# A nanobody against a helix-turn-helix transcriptional regulator

Target, a helix-turn-helix transcriptional regulator: MTNTFGNRLKNLRSEKRITGEELGKILNVTKVAVSNWESDRRFPDQDTLKNIADYFDVSVDYLLCRSDARNTINDKVNTSNTTFDIIENSDANKKVKELMKKIYSLNDDDRNAIEKIIDNAYIIKTKKEEN

Starting nanobody (both chains are numbered sequentially): QVQLVESGGALVQPGGSLRLSCAASGRTSSISSTRWYRQAPGKEREWVAYINSNINLKLYEDSVKGRFTISRDDARNTVYLQMNSLKPEDTAVYYCAAKVVSLYYDARYWGQGTQVTVSS

Co-folded model of the target and the binder:
């Protein structure tokens, strides 16, 4: 069994014991659209991909075969006031605090993309300075 | 960050009704869906109902279908679970959970729960 988007979608649908037609009704698409996705002939748009991941309670990374884990690990208890309070009460200078608050205020896609850019730049800088 | 607070749990007689609330705060626009779960003592947490934040999709576990209704008030960032025709087997702690789905990241945030007790 190959590890493809279509195969993962079909396995998830089978685990819920629903037909391609039933999944189509759930996602407000046709049975044919589901069939095309499961056969890897077509791929859903970005918003539909997010809705598929959301319905099956898996990550987009799992559906795209970028991870074998169904979810990124972030089951969180209600921690509503701690991140911003921690930033505000930290010893960081004002500019860093504002940057941290901006990063945490971004949507998840933008924040994750920025975090990857920062991580990569830091690794490159650290390696260059290890002469 | 998303914060959730459940409310509305109470002691009711069989056949009674309750409305549970799940108030969200923080980055509420990032929420992709909200689910209600319940956990009776000594049992595993089980899914009860689902509402999508972006499309008109509501789903229910078979044992509550026709009795429970999930809804949302976007102005208040609150999801409701209207529970009618309550039975003793509905007794549990009810939790709401908000799912965030993005292209690079997913997260699930839980409330602390609200107790529902159905007894004669």
């Amino acid at each position: 069994m190959t590890n493809t988007f279509g195969n993962r979608l079909k396995n998830l649908r089978s685990e819920k014991r629903i037909t391609g037609e039933e999944l189509g009704k759930i996602l407000n698409v046709t049975k044919v659209a589901v069939s095309n996705w499961e056969s890897d002939r077509r791929f859903p748009d970005q918003d539909t991909l997010k809705n598929i991941a959301d319905y099956f309670d898996v990550s987009v990374d799992y559906l795209l075969c970028r991870s074998d884990a169904r979810n990124t690990i972030n089951d969180k208890v209600n921690t509503s006031n701690t991140t911003f309070d921690i930033i505000e009460n930290s010893d960081a200078n004002k500019k860093v605090k504002e940057l941290m608050k901006k990063i945490y205020s971004l949507n998840d896609d933008d924040r994750n993309a920025i975090e990857k850019i920062i991580d990569n730049a830091y690794i490159i800088k650290t390696k260059k300075e290890e002469n | 960050q998303v914060q959730l607070v459940e409310s509305g749990g109470a002691l009711v007689q069989p056949g009674g009704s309750l409305r549970l609330s799940c108030a969200a705060s923080g980055r509420t626009s990032s929420i992709s869906s909200t689910r209600w779960y319940r956990q009776a003592p000594g049992k595993e947490r089980e899914w009860v109902a689902y509402i999508n934040s972006n499309i008109n999709l509501k789903l229910y576990e078979d044992s509550v279908k026709g009795r429970f209704t999930i809804s949302r008030d976007d102005a208040r960032n609150t999801v409701y679970l209207q529970m009618n025709s309550l039975k003793p087997e509905d007794t549990a702690v009810y939790y709401c959970a908000a799912k965030v789905v993005s292209l690079y990241y997913d997260a699930r945030y839980w409330g602390q729960g609200t107790q529902v007790t159905v007894s004669s």

All structures and binding outcomes here are computed, not measured.

## CDR2, CDR1 and their CDR3 partners

Q: Binder Tyr50 hydrogen-bonds to target Asp54, and binder Leu59 rests against target Tyr55. What does p.Tyr50Asn/p.Leu59Val do?

A: The modelled interaction gets weaker. No reliable binding arrangement emerges, though the shorter side chains plausibly fall short of their partners.

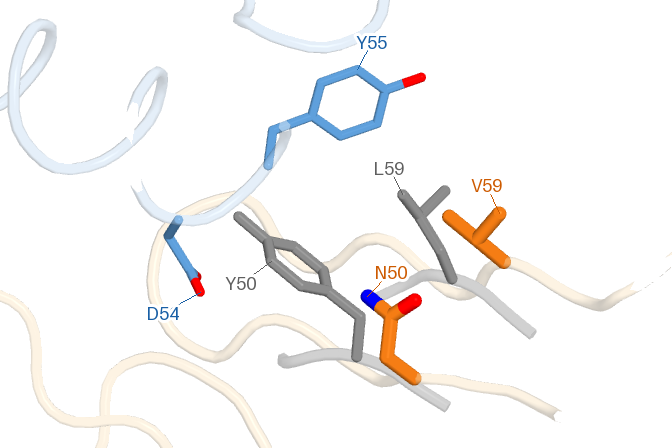
p.Tyr50Asn/p.Leu59Val beside target Asp54 and Tyr55, with old side chains gray, new ones orange and target residues blue. Here and below, any dashes link polar atoms that lie close in one sampled model; some don't hold up in repeat predictions, and the text doesn't count them.

Q: Binder Leu103 lies against target Gln46 and Lys50, and its backbone hydrogen-bonds to target Arg66. How does p.Tyr50His/p.Leu103Val fare?

A: It is strongly disfavored by the calculation. Its contacts are uncertain; lost reach at either position could contribute.

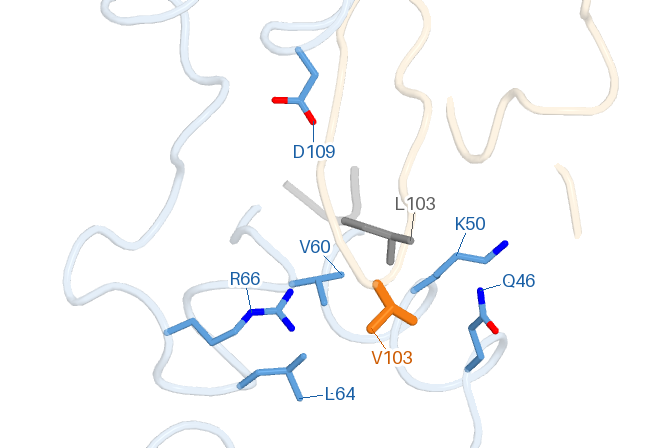
p.Leu103Val near target Gln46, Lys50 and Arg66.

Q: Binder Arg35 hydrogen-bonds to the target backbone at Asp54 and Tyr55 and touches Asp57. Binder Tyr105 grazes target Arg111. What follows p.Arg35Tyr/p.Tyr105Lys?

A: The variant is expected to be a much weaker binder and cannot be placed reliably. Tyrosine probably cannot reproduce arginine's bonds, while lysine may repel target Arg111.

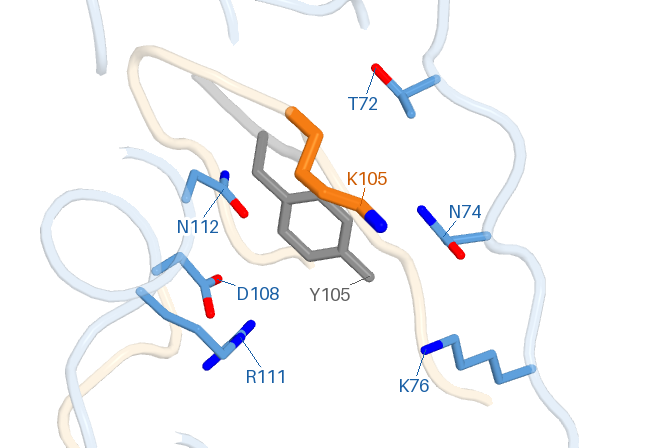
p.Tyr105Lys overlaid on the earlier pose, near target Asp108, Arg111 and Asn112.

Q: The step p.Tyr50Lys/p.Val100Lys replaces the tyrosine bonded to target Asp54 and a valine with no lasting target contact. What happens?

A: It is predicted to be damaging, and the geometry is unresolved. Positive charge might seem to suit target Asp54, but lysine lacks the ring, and the second substitution may carry its own cost.

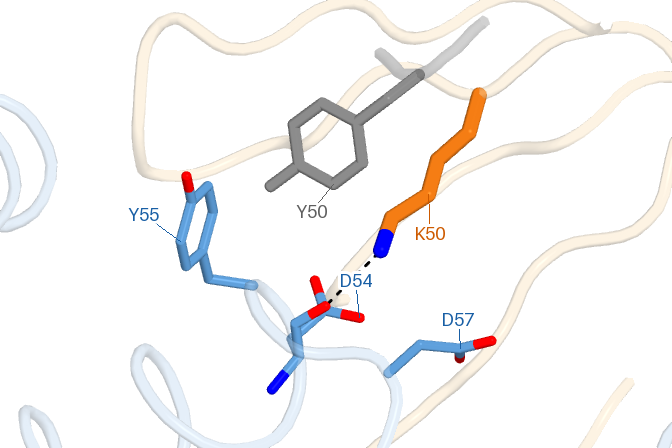
p.Tyr50Lys beside target Asp54, Tyr55 and Asp57.

## The center of CDR3

Q: Binder Val101 sits against target Lys50 and Asp54. Binder Asp106 touches target Ser59 and hydrogen-bonds to target Thr72. What does p.Val101Gln/p.Asp106Tyr bring?

A: The calculation disfavors it and offers no dependable structure. The larger side chains may disturb a close fit or the bonds to Thr72.

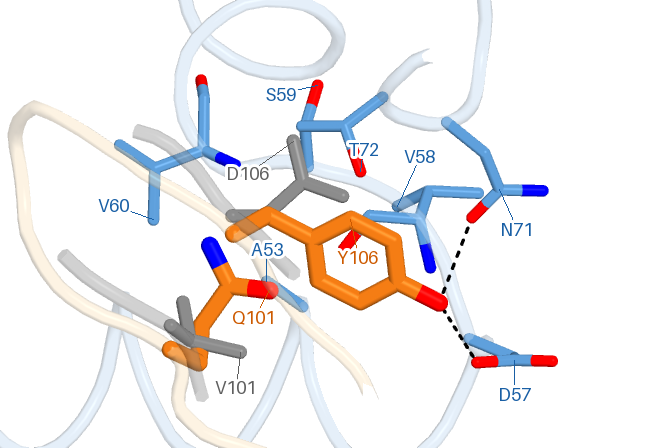
p.Val101Gln/p.Asp106Tyr near target Asp57, Ser59 and Thr72.

Q: What of p.Arg35Glu/p.Leu103Ile, which alters the arginine beside target Asp54 and Asp57 and the leucine against target Gln46 and Lys50?

A: The modelled interaction gets far weaker, with no trustworthy placement. Repulsion between glutamate and the target aspartates is a likely cause, although isoleucine's different branching may also matter.

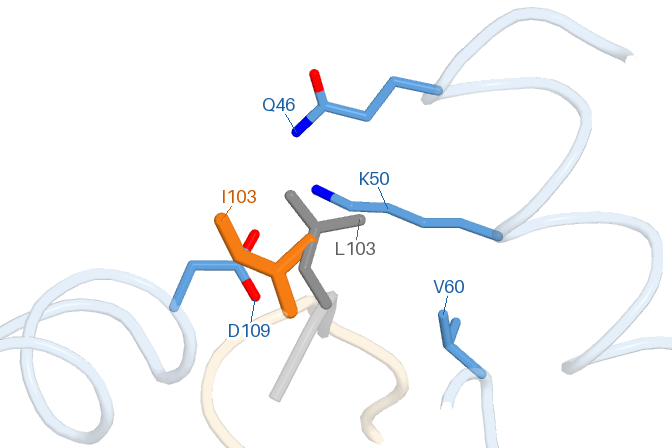
p.Leu103Ile overlaid on the earlier pose, near target Gln46, Lys50 and Val60.

Q: The starting design is still the incumbent. Its Leu59 touches target Tyr55, and its Ser102 skims target Lys50, Val60 and Asp108. How does p.Leu59Asp/p.Ser102Thr compare?

A: It is predicted to be advantageous, and both substitutions carry forward. Binder Asp59 keeps the Tyr55 contact and adds a hydrogen bond, while Thr102 remains marginal. Binder Arg35 gains a salt bridge to target Asp57 and binder Tyr50 settles against target Tyr55, though binder Ser32 loosens from target Asp54. Better polar pairing may explain the gain, but neither substitution is tested alone.

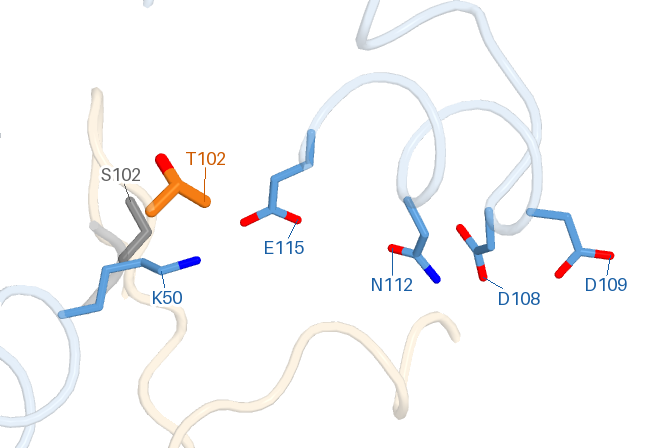
p.Ser102Thr near target Lys50, Asp108 and Asp109.

## The base of CDR3

Q: Binder Val100 has no steady partner, while binder Arg108 forms salt bridges with target Asp57 and Asp75. What does p.Val100Ser/p.Arg108Trp do?

A: The variant is expected to be a stronger binder and becomes the incumbent. The nanobody shifts, and its Trp108 hydrogen-bonds to target Asp75, lies against Lys76 and bonds through its backbone to Thr79. Binder Tyr37 and Ala107 also reach this target loop. Binder Arg35 gains a salt bridge to target Asp54 but loses its bond to Tyr55. Broader contact with the loop plausibly outweighs the lost Arg108 salt bridges; Ser100 has no lasting contact but could act indirectly.

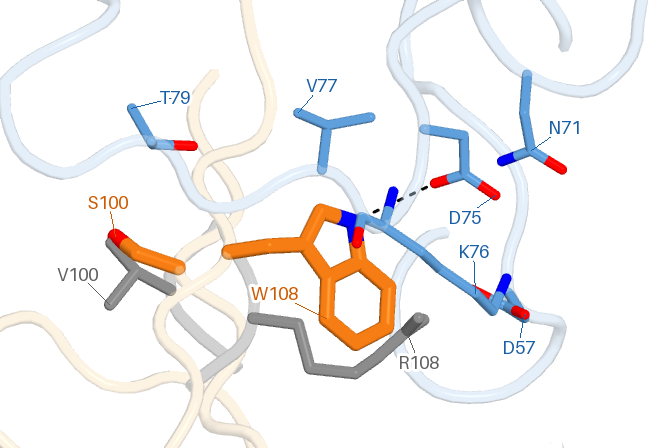
p.Val100Ser/p.Arg108Trp near target Asp57, Asp75, Lys76 and Thr79.

Q: Binder Val101 still meets target Lys50 and Asp54, and binder Trp108 engages the Asp75 loop. What follows p.Val101Phe/p.Trp108Val?

A: It is predicted to be highly damaging. The binder moves, and Phe101 only brushes target Lys50. Val108 touches target Ile73 and Lys76 and keeps the Thr79 backbone bonds, but the Asp75 bond disappears. Phenylalanine may be too bulky for its site, and valine too small to replace tryptophan.

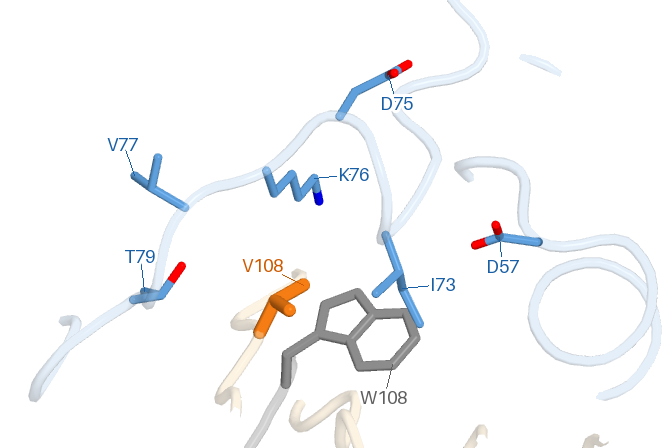
p.Trp108Val near target Ile73, Asp75, Lys76 and Thr79.

## The target helix around Asp54

Q: Binder Ser32 now only grazes target Asp54, while binder Leu103 stays against target Gln46 and Lys50. How does p.Ser32Asn/p.Leu103His fare?

A: The calculation strongly disfavors it and leaves its contacts uncertain. Leucine's particular nonpolar shape may suit this surface, since valine and isoleucine also appear in disfavored variants, always alongside another substitution.

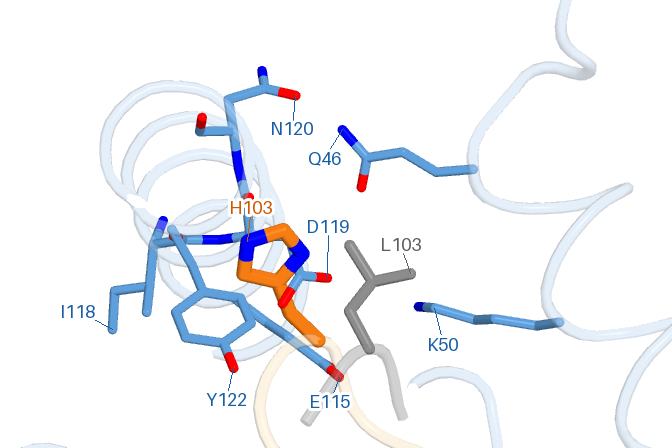
p.Leu103His overlaid on the earlier pose, near target Gln46, Lys50 and Ile118.

Q: Binder Asn52 hydrogen-bonds to target Asp54, and binder Lys99 forms a salt bridge with target Asp57. What comes of p.Asn52Leu/p.Lys99Ser?

A: A far weaker binder is expected, with no settled orientation. Leucine's side chain cannot hydrogen-bond and serine is uncharged, so both aspartates probably lose a partner.

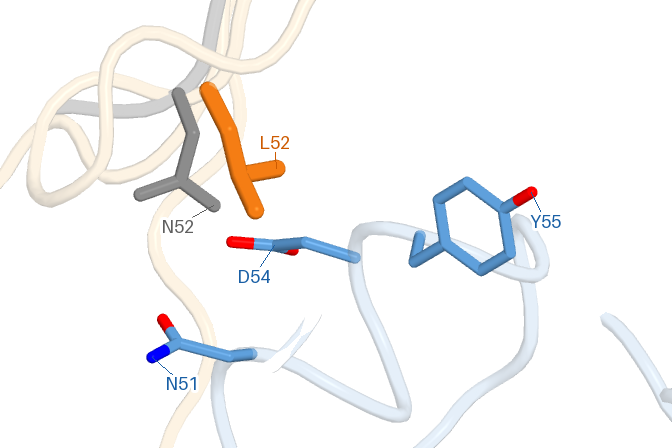
p.Asn52Leu beside target Asn51, Asp54 and Tyr55.

## The target loop around Lys76

Q: Binder Trp108 contacts target Asp75, Lys76 and Thr79, and its neighbor Tyr109 leans on target Ser80. What does p.Trp108Asn/p.Tyr109Thr do?

A: The modelled interaction gets much weaker. In a shifted complex, Asn108 merely skims target Ile73, Thr109 has no steady partner, and binder Tyr37 and Ala107 lose their loop contacts. The aromatic surfaces seem to help seat this loop.

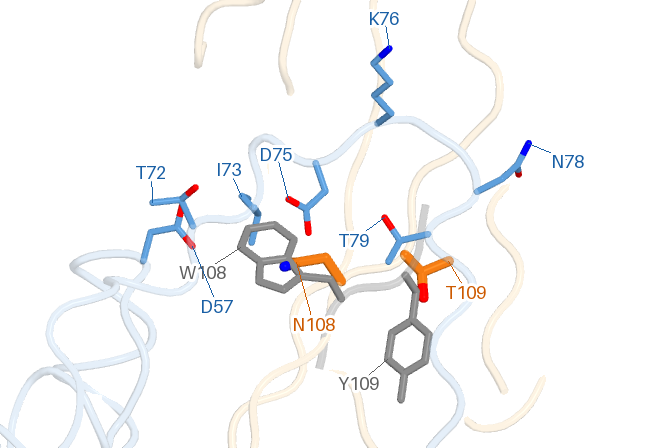
p.Trp108Asn/p.Tyr109Thr near target Ile73, Asp75, Lys76 and Thr79.

Q: Binder Arg35 bridges target Asp54 and Asp57, while binder Trp108 lies along target Lys76. What about p.Arg35Lys/p.Trp108Gln?

A: It is heavily disfavored by the calculation. Lys35 scarcely reaches target Asp57, Gln108 only brushes the loop, and binder Tyr37, Ala107 and Trp110 lose contacts there. Charge alone apparently cannot replace arginine's reach and bonding geometry, though losing tryptophan may matter as much.

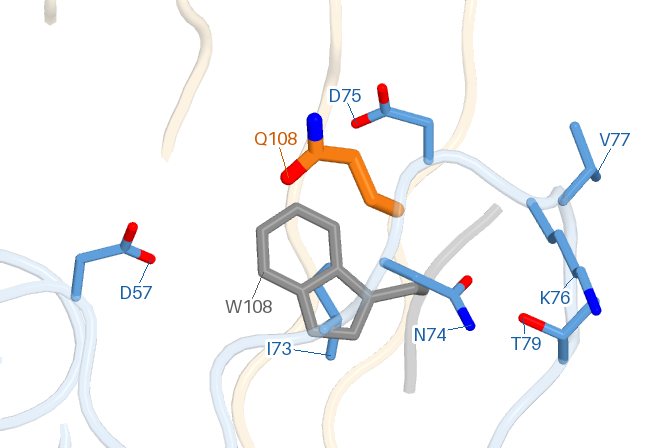
p.Trp108Gln near target Asn74, Asp75 and Lys76.

## CDR1 and its surroundings

Q: Binder Ser33 and Arg35 both bond to target Asp54. What follows p.Ser33Glu/p.Arg35Asn?

A: The step is predicted to be severely damaging and yields no reliable arrangement. Adding negative charge while removing positive charge probably conflicts with this acidic patch.

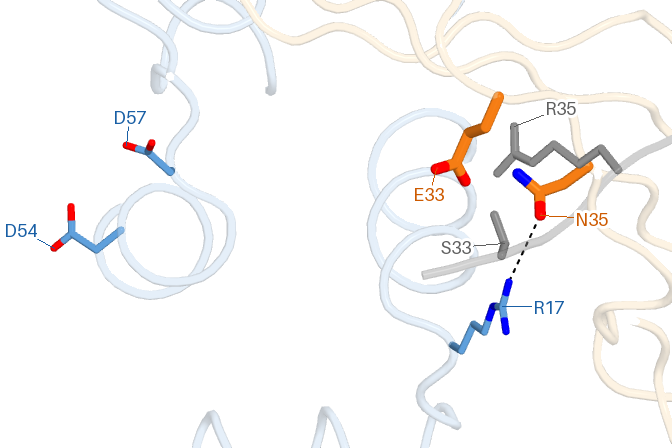
p.Ser33Glu/p.Arg35Asn near target Arg17, Asp54 and Asp57.

Q: Binder Ser29 has no consistent contact, and binder Asn54 lightly touches target Asn51. How does p.Ser29Tyr/p.Asn54His compare with the incumbent?

A: It is expected to be a much weaker binder. Tyr29 grazes target Asn112, His54 finds no steady partner, and binder Trp108 loses its bond to target Asp75. These small changes do not readily explain so large a drop.

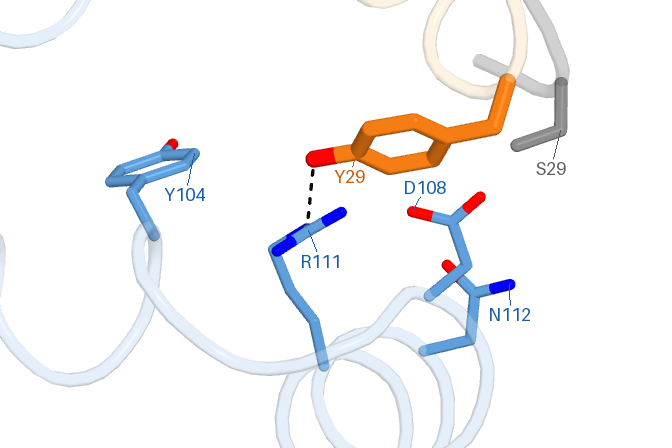
p.Ser29Tyr near target Tyr104, Asp108, Arg111 and Asn112.

## The whole interface

The best design carries p.Leu59Asp/p.Val100Ser/p.Ser102Thr/p.Arg108Trp. It is expected to be a far stronger binder than the starting nanobody, and its interface is predicted with moderate confidence.

Final sequence: QVQLVESGGALVQPGGSLRLSCAASGRTSSISSTRWYRQAPGKEREWVAYINSNINLKDYEDSVKGRFTISRDDARNTVYLQMNSLKPEDTAVYYCAAKSVTLYYDAWYWGQGTQVTVSS

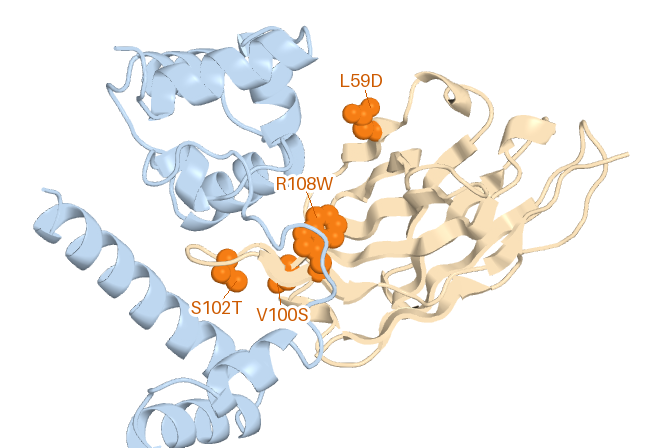
The final complex, with the target pale blue, the binder pale orange and side chains that differ from the start as orange spheres.

The predictions favor surrounding target Asp54 and Asp57 with hydrogen-bond donors and positive charge, supplied by binder Ser33, Arg35, Tyr50, Asn52 and Lys99. An acid suits binder position 59, where aspartate forms a salt bridge with target Lys16 in the final model.

Against the target helix at Gln46 and Lys50, they favor the aliphatic binder residues Val101 and Leu103. Along the target loop from Asp75 to Ser80, they favor aromatic side chains: binder Trp108, supported by Tyr37, Tyr109 and Trp110.

They disfavor acids at binder positions 33 and 35, bulk at 101, smaller residues in place of Trp108, and replacement of Arg35, Tyr50 or Leu103. Because every step pairs substitutions, these preferences for individual positions remain inferences.